Edits to a minibinder against a RloB domain-containing protein

An arginine gives this site its character. It sits on a loop of a RloB domain-containing protein from Bacteroidota, and acidic side chains of the binder reach it from two directions. The chain modeled may be only one domain of the full protein.

Target sequence: MDLVQPFIKLICEGKATEPHYFVGYLHSRGFRLPNMVYQPKDHSPMGISREALAQYKEARKLKIPPNNILIAAIFDRDLHPGVSNAIEMLRESPIITAFSNICFEYWILLHFETTTRPFRNCDEIISFIRENHDPDYGKSRDHFTRLKDRIPTAIRNATQITENRWNHDDRPIWEINPYTDVFKLLEKLDAI

Starting binder, a 64-residue minibinder: MTPEEIVDSMSKEELKELEKELNNYFPPGSGLDSEDAEEEINKDPEGFKEFALARLKYRLDDLQ

Predicted starting complex, target first:
């Protein structure tokens, strides 16, 4: 039986914070890191989505079995036009979307507490994290090391909110504030 | 000298050069470009050292 290494691409909207978190997660899982996590030149939701589809085509050209391919488009709601178009474009594709409304920092907040209070913008979430949980929270901090022991708690918090609230909300996910399904990406990374 | 001691002793210019070296090792977007690195080193030097140290340790682990 021939073992095939997984083809993993996590294509991020954000600079530093998101990629660093996912690099740390993959490293903790024993993956070798080059070329797995990156921000494309066009890091709009549509740009990320096009890059993800291009990477899937590359994996198919390399004859990588579909069950060894994990490509994720990771972006948030923030003020981006085209979020709905990106989500709709990827809906029937093999690309995993990992989406956060308003932003990735809502996923960070779930490492500390279970909350569904709406936030007006990402700066409000960041300020809330600094005031209530981590005064040193910032763009260039080692977020993964600070958060890694809380990841099981974050997954439980997001799962609980999904079961109790998000599964019962009929709105599109870009209209649900707050929302995140980043934890589902982590679960898929654990399974590969 | 430990990686912690090495990074802690670095000047602003040394930290910028380290970030460039780490960016050549890691994929684009997982670190800070030169302009963002300079801004973060000025604004939050201790945070930047944490960030750089984590990435340095990942590289060292990969080389083993």
């Amino acid at each position: 039986m021939d073992l095939v290494q997984p083809f993993i691409k996590l294509i991020c909207e954000g600079k530093a914070t998101e990629p660093h978190y996912f690099v740390g997660y993959l490293h903790s899982r024993g993956f070798r890191l080059p070329n797995m996590v990156y921000q494309p030149k066009d890091h709009s939701p549509m740009g990320i989505s096009r890059e993800a589809l291009a990477q899937y085509k590359e994996a198919r050209k390399l004859k990588i079995p579909p069950n060894n391919i994990l490509i994720a488009a990771i972006f948030d709601r923030d003020l981006h036009p085209g979020v709905s178009n990106a989500i709709e474009m990827l809906r029937e594709s093999p690309i995993i979307t990992a989406f956060s409304n308003i932003c990735f920092e809502y996923w960070i907040l779930l490492h500390f507490e279970t909350t569904t209070r709406p936030f007006r913008n990402c700066d409000e979430i960041i300020s809330f994290i600094r005031e209530n949980h981590d005064p040193d929270y910032g763009k260039s901090r080692d977020h993964f090391t600070r958060l890694k022991d809380r990841i099981p708690t974050a997954i439980r918090n997001a799962t609980q909110i999904t079961e109790n609230r998000w599964n019962h909300d009929d709105r599109p996910i870009w209209e649900i504030n707050p929302y995140t399904d980043v934890f589902k990406l982590l679960e898929k990374l654990d399974a590969i | 000298m430990t990686p912690e001691e090495i990074v802690d002793s670095m000047s602003k210019e040394e930290l910028k050069e380290l970030e460039k070296e780490l960016n050549n090792y890691f994929p684009p977007g997982s670190g800070l470009d030169s302009e963002d690195a300079e801004e973060e080193i000025n604004k939050d030097p201790e945070g930047f050292k944490e960030f750089a140290l984590a990435r340095l340790k990942y590289r060292l682990d990969d080389l083993q």

That arginine is the target's Arg141. The binder's Glu50, on helix 4, formed salt bridges with it and with the target's Arg146, while the binder's Asp44, in the loop before that helix, formed another with Arg141. A second charged spot lay at the target's Lys15, held by the binder's Asp33 and Asp36. Between these, a binder loop running from Pro27 to Leu32 lay along the target, with backbone hydrogen bonds from Pro28 to Gln39 and from Gly29 to Ala16. Helix 4 added Phe51, Ala54, Tyr58 and Asp61 against a surface that includes the target's His20, Val23, His27 and Asp142.

Structures and outcomes alike are computed: they express how good an interface is predicted to be, and no experiment stands behind them. Each trial below was compared with the incumbent, the best design up to that point.

1. Trial 1 made one replacement on helix 4, E50R. When you put E50R into the binder, affinity for the target is predicted to fall. Glu50 had paired with the target's Arg141 and Arg146. The model gave no dependable placement for the variant, so its new contacts can't be read, but an arginine facing two arginines would probably repel them. The starting design remained the incumbent.

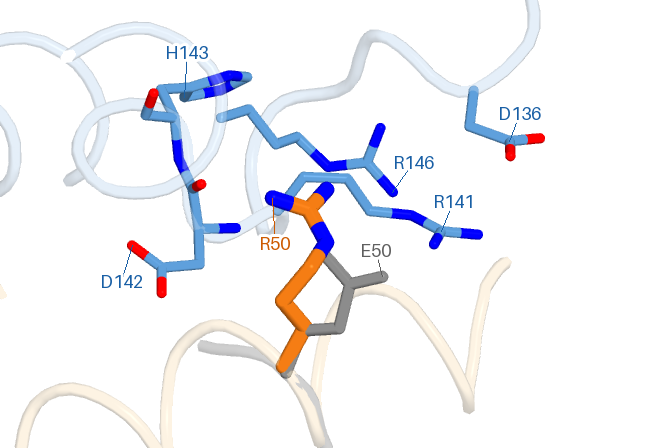
E50R laid onto the earlier design's pose, old side chain gray and new one orange, with the target's Arg141, Asp142 and Arg146 among the residues in blue. Only one of the repeated predictions is pictured each time, with dashes for its possible hydrogen bonds; the discussion ignores those that don't recur across predictions.

2. Trial 2 changed two loop positions together, P28T + G31Y. In our computational screen, P28T + G31Y was predicted to weaken binding by a large margin. Pro28 had made a backbone hydrogen bond to the target's Gln39, and Gly31 had only grazed Lys15 and Ala16. The variant's pose was unreliable. A bulky tyrosine in place of glycine may have crowded the loop, but the pair can't be separated. The incumbent stayed.

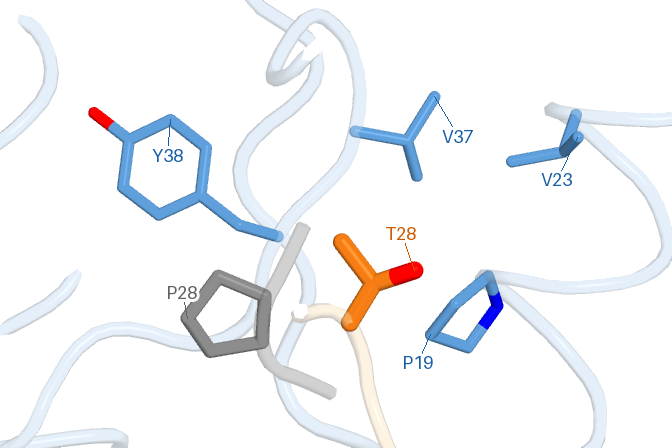
P28T, with the target's Pro19, Val23, Val37 and Tyr38.

3. Trial 3 paired a loop replacement with one on helix 4, S30K + R55I. The model suggests that S30K + R55I leaves affinity for the target much lower than before. Ser30 had lightly touched the target's Ala16, Pro19, Val23 and Val37, and Arg55 had brushed His20. No trustworthy pose emerged. Lysine would bring a positive charge near the target's Lys15, a plausible penalty, though either replacement could be responsible. The incumbent was kept.

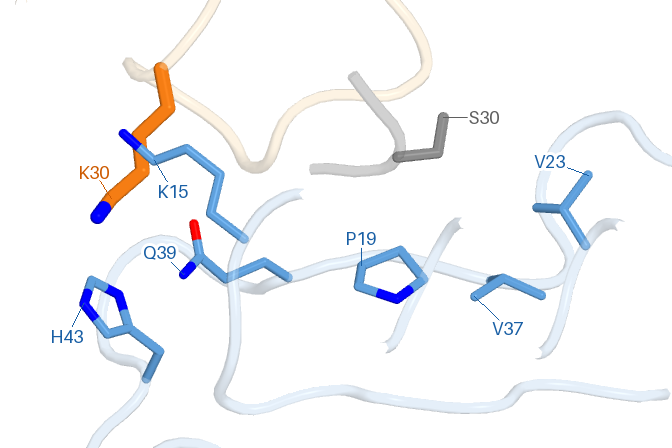
S30K laid onto the earlier design's pose, with the target's Lys15, Pro19, Val23 and Val37 among the residues drawn.

4. Trial 4 replaced a single loop residue, P27G. Put simply, P27G is predicted to make this binder stick to the target far more tightly. Pro27 had packed against the target's Pro34, Asn35 and Tyr38; Gly27 only grazed Asn35 and Tyr38. Nearby, Pro28 now packed on Tyr38, Asp62 packed on Arg32, and Phe26 moved from Leu33 to Val23. Removing the proline's bulk may have let its neighbors settle closer. P27G was carried forward as the new incumbent.

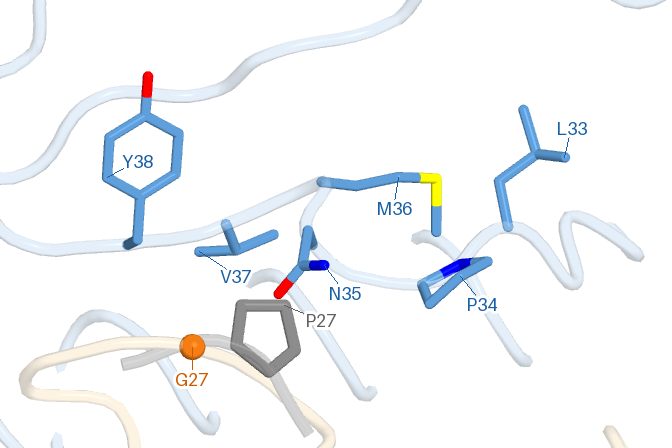
P27G, with the target's Leu33, Pro34, Asn35 and Tyr38 among the residues drawn.

5. Trial 5 returned to helix 4 with R55M. It is R55M whose consequences for binding are reported here: binding is predicted to worsen greatly. Arg55 had merely brushed the target's His20, whereas Met55 packed on both His20 and Val23. Asp62 also gained a hydrogen bond to the backbone of Leu33. On contacts alone this looks like an improvement, so they don't explain the result. The P27G design remained the incumbent.

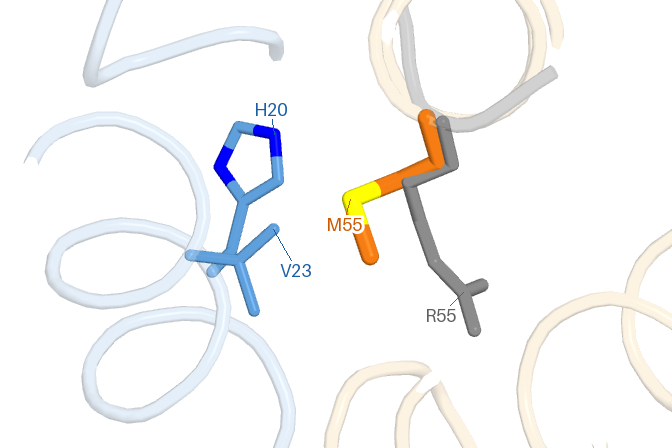
R55M, with the target's His20 and Val23.

6. Trial 6 tested a neutral side chain on helix 4, E50M. In the E50M variant, recognition of the target is predicted to be far poorer than in the incumbent. Glu50 had bridged the target's Arg141 and Arg146, packed on Arg141 and Asp142, and hydrogen-bonded to the backbone of Asp142. The variant's own pose was uncertain. Methionine is of similar length but uncharged, so it could not replace those salt bridges. The incumbent was unchanged.

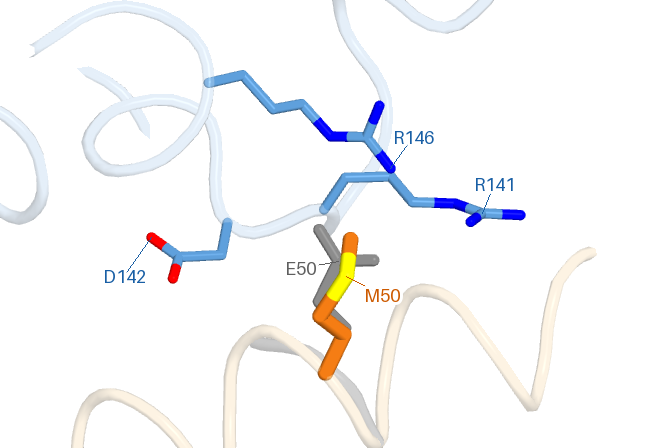
E50M laid onto the earlier design's pose, with the target's Arg141, Asp142 and Arg146.

7. Trial 7 joined a replacement on helix 2 to one on helix 4, F26Y + A54K. When you put F26Y + A54K into the binder, affinity for the target is predicted to fall sharply. Phe26 had packed on the target's Val23, and Ala54 on Asp142. The pose could not be relied on. Tyrosine's polar hydroxyl may suit the greasy surroundings of Val23 poorly, but the trial does not say which replacement did the harm. The incumbent stood.

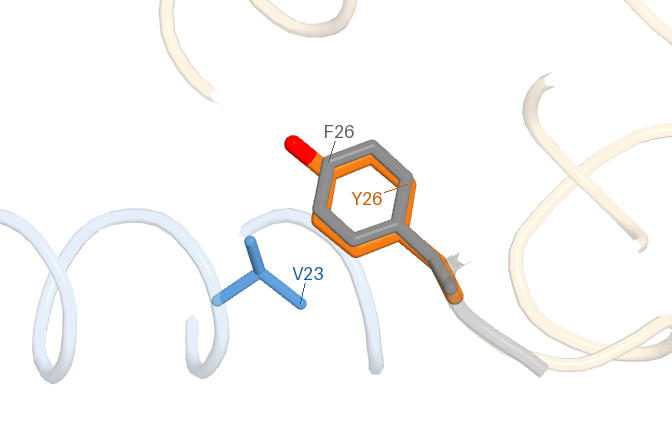
F26Y laid onto the earlier design's pose, with the target's Val23.

8. Trial 8 altered the far end of helix 4 with D62T. In our computational screen, D62T was predicted to leave binding about unchanged. Asp62 had packed on the target's Arg32 and formed a salt bridge with it. Thr62 kept the packing but, being uncharged, lost the salt bridge, while the binder's Tyr25 gained a hydrogen bond to the backbone of Arg32. That gain may have offset the loss. With no clear advantage, D62T was not carried forward.

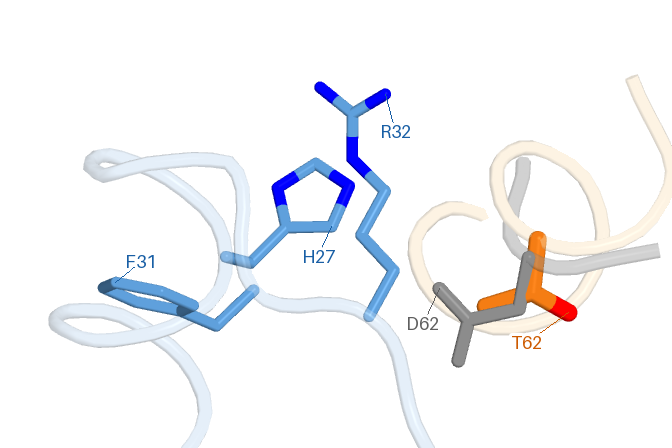
D62T, with the target's His27, Phe31 and Arg32.

9. Trial 9 placed a branched side chain in the binding loop, G31I. The model suggests that G31I leaves affinity for the target much lower than before. Gly31 had barely met the target's Ala16; Ile31 packed on Lys139, and Asp44 gained a hydrogen bond to Ser140. Against that, Asp33 and Asp36 both lost their salt bridges with Lys15, and Leu32 came off Ala16. The added bulk probably displaced the loop. The incumbent held its place.

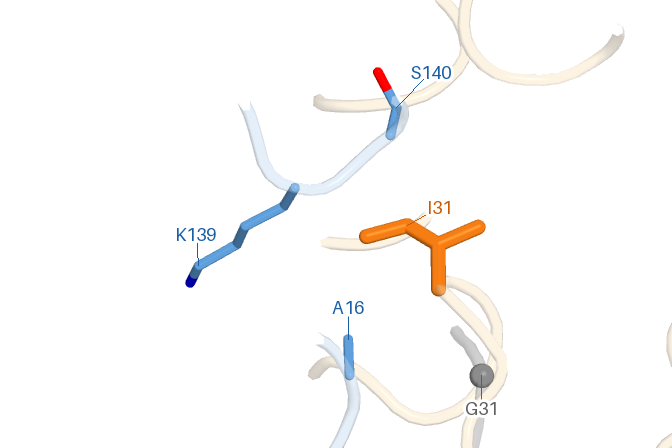
G31I, with the target's Ala16, Lys139 and Ser140.

10. Trial 10 revisited the loop glycine introduced earlier, this time with G27I. Put simply, G27I is predicted to make this binder stick to the target much less tightly. Ile27 packed on the target's Pro19, His20, Val23 and Val37, where Gly27 had only skimmed Asn35 and Tyr38. Yet the whole pose shifted, and Gly29 lost its backbone hydrogen bond to Ala16. The larger side chain likely pushed the loop out of its former place. The incumbent remained.

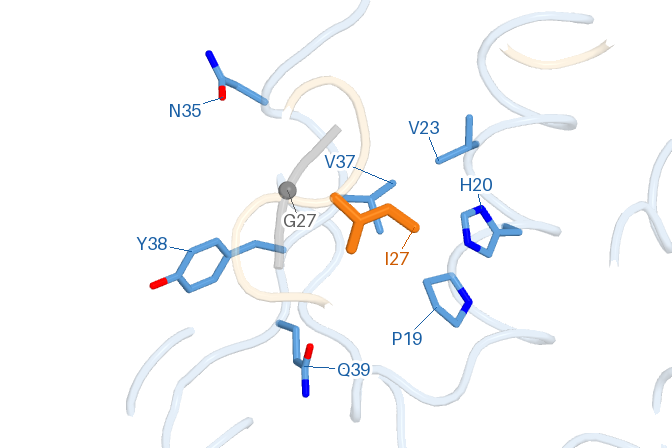
G27I, with the target's Pro19, His20, Val23 and Val37 among the residues drawn.

11. Trial 11 put a long, charged side chain on helix 4, A54R. It is A54R whose consequences for binding are reported here: binding is predicted to worsen greatly. Ala54 had packed on the target's Asp142. Arg54 kept that contact, added a salt bridge to Asp142, and reached the backbone of His20. Elsewhere, Leu32 left Ala16 and Asp62 lost its salt bridge with Arg32. These modest losses do not account for so large a drop. The incumbent was retained.

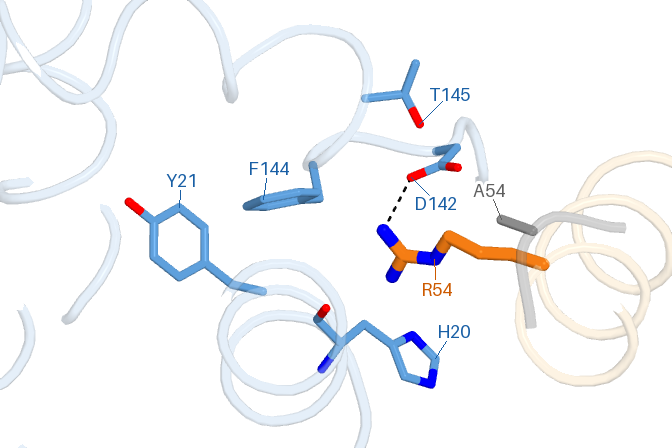
A54R, with the target's His20, Asp142 and Phe144 among the residues drawn.

12. Trial 12 combined a helix 2 replacement with a loop one, F26L + S30T. In the F26L + S30T variant, recognition of the target is predicted to be improved over the incumbent. Leu26 packed on the target's Leu33 where Phe26 had packed on Val23, and Thr30 packed on Pro19, which Ser30 had only touched. Tyr58 and Asp62 also packed on Leu33, though Asp62 gave up its salt bridge with Arg32. Extra nonpolar contact may have helped, but the credit can't be divided. Both replacements were carried forward.

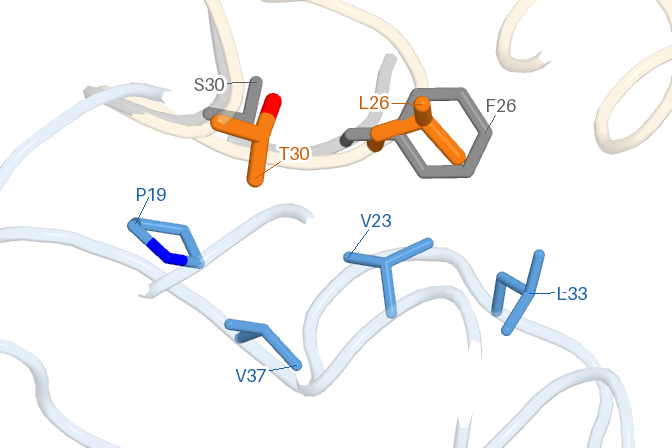
F26L + S30T, with the target's Pro19, Val23, Leu33 and Val37.

13. Trial 13 changed two acidic positions, E40D on helix 3 and D44Y in the loop before helix 4. When you put E40D + D44Y into the binder, affinity for the target is predicted to fall steeply. Glu40 had packed on and hydrogen-bonded to the target's Ser140; Asp44 had paired with Arg141. The pose was not reliable. Tyrosine has no negative charge to offer Arg141, while aspartate is shorter than glutamate, so either could contribute. The incumbent stayed.

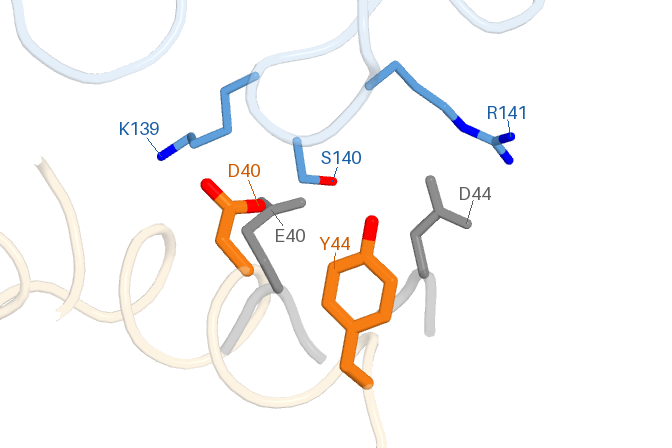
E40D + D44Y laid onto the earlier design's pose, with the target's Lys139, Ser140 and Arg141.

14. Trial 14 combined G31P in the loop with E40Q on helix 3. In our computational screen, G31P + E40Q was predicted to weaken binding severely. Gln40 kept the hydrogen bond to the target's Ser140 but not the packing, and Pro31 made no lasting contact. Pro28 and Gly29 lost their backbone hydrogen bonds to Gln39 and Ala16, and Thr30 left Pro19. Rigid proline may have disturbed the loop, though the trial does not isolate it. The incumbent was kept.

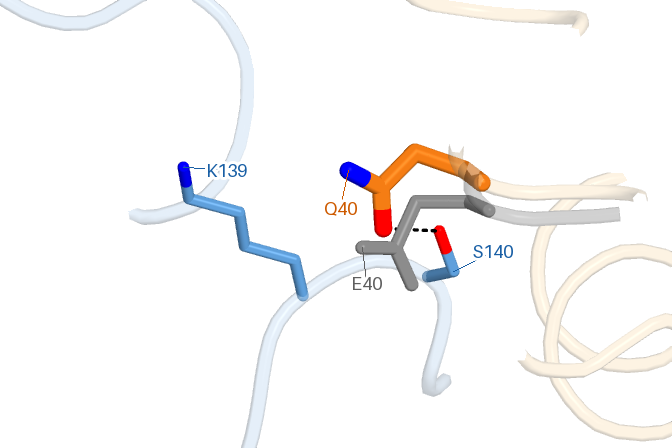
E40Q, with the target's Lys139 and Ser140.

15. Trial 15 tried a polar side chain at the loop glycine, G27Q. The model suggests that G27Q leaves affinity for the target far lower than before. Gln27 packed on the target's Pro19 and hydrogen-bonded to His20, whereas Gly27 had just touched Val37. The pose shifted again: Gly29 lost its backbone bond to Ala16, and Asp33 its salt bridge with Lys15. As with isoleucine, size seems the likelier problem. The incumbent was unchanged.

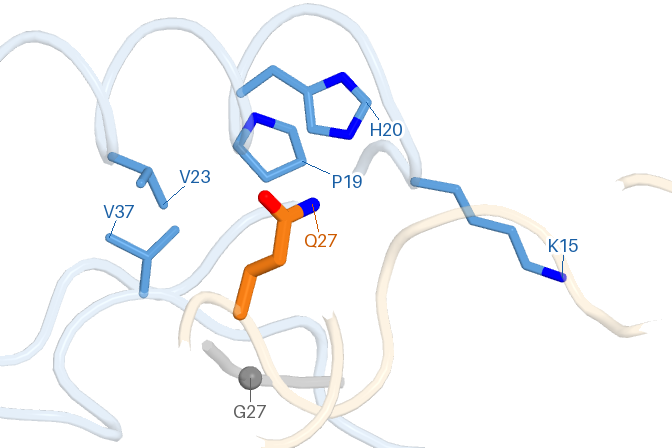
G27Q, with the target's Lys15, Pro19, His20 and Val37 among the residues drawn.

16. Trial 16 removed two acids near the target's arginines, D44Y + E50L. Put simply, D44Y + E50L is predicted to make this binder stick to the target far less tightly. Asp44 had paired with Arg141, and Glu50 with Arg141 and Arg146. No dependable pose was obtained, but neither tyrosine nor leucine carries the negative charge those salt bridges need. The shares of the two can't be told apart. The incumbent stood.

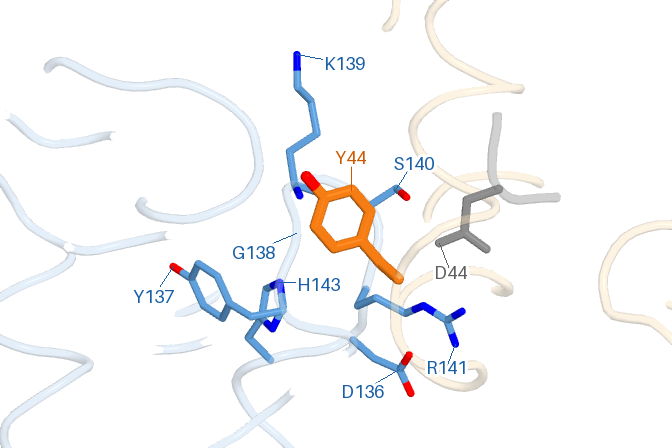
D44Y laid onto the earlier design's pose, with the target's Ser140, Arg141 and His143 among the residues drawn.

The best design of the run was therefore the start with P27G + F26L + S30T, predicted to bind far better than the original.

Final binder: MTPEEIVDSMSKEELKELEKELNNYLGPGTGLDSEDAEEEINKDPEGFKEFALARLKYRLDDLQ

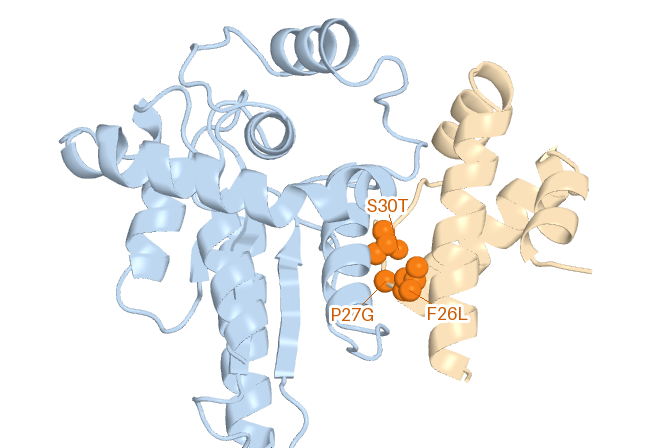
The whole final complex, target pale blue and binder pale orange, with the side chains that differ from the start as orange spheres.

What this target wants, as far as the predictions go, is first of all negative charge opposite its basic residues. They favor glutamate at binder position 50, facing Arg141 and Arg146: arginine and methionine each lowered the predicted affinity alone, and leucine did so in company. Aspartate at 44 is probably worth keeping too, though tyrosine there was only tried alongside other changes. Asp33 and Asp36, which hold Lys15, were never replaced; their salt bridges disappeared in one poor variant, and one of them in another. Asp62 looks more tolerant, since threonine cost little.

The loop wants compactness. Glycine at 27 was favored over proline, isoleucine and glutamine, even where the larger side chains found more to touch. Glycine at 31 also looks best left alone: isoleucine was harmful by itself, and tyrosine and proline appeared in poor pairs. The backbone bonds from 28 and 29 to Gln39 and Ala16 seem worth protecting.

Around Leu33 and Pro19, the predictions favor leucine at 26 with threonine at 30, as a pair. On helix 4, they favor small alanine at 54 and the original arginine at 55, for reasons the contacts leave open. Glutamate at 40, against Ser140, is the cautious choice, as its substitutes were tested only in combination. The broader warning is that added contacts did not reliably mean better predicted binding; a replacement that gains a touch but shifts the loop or gives up a salt bridge is one to avoid.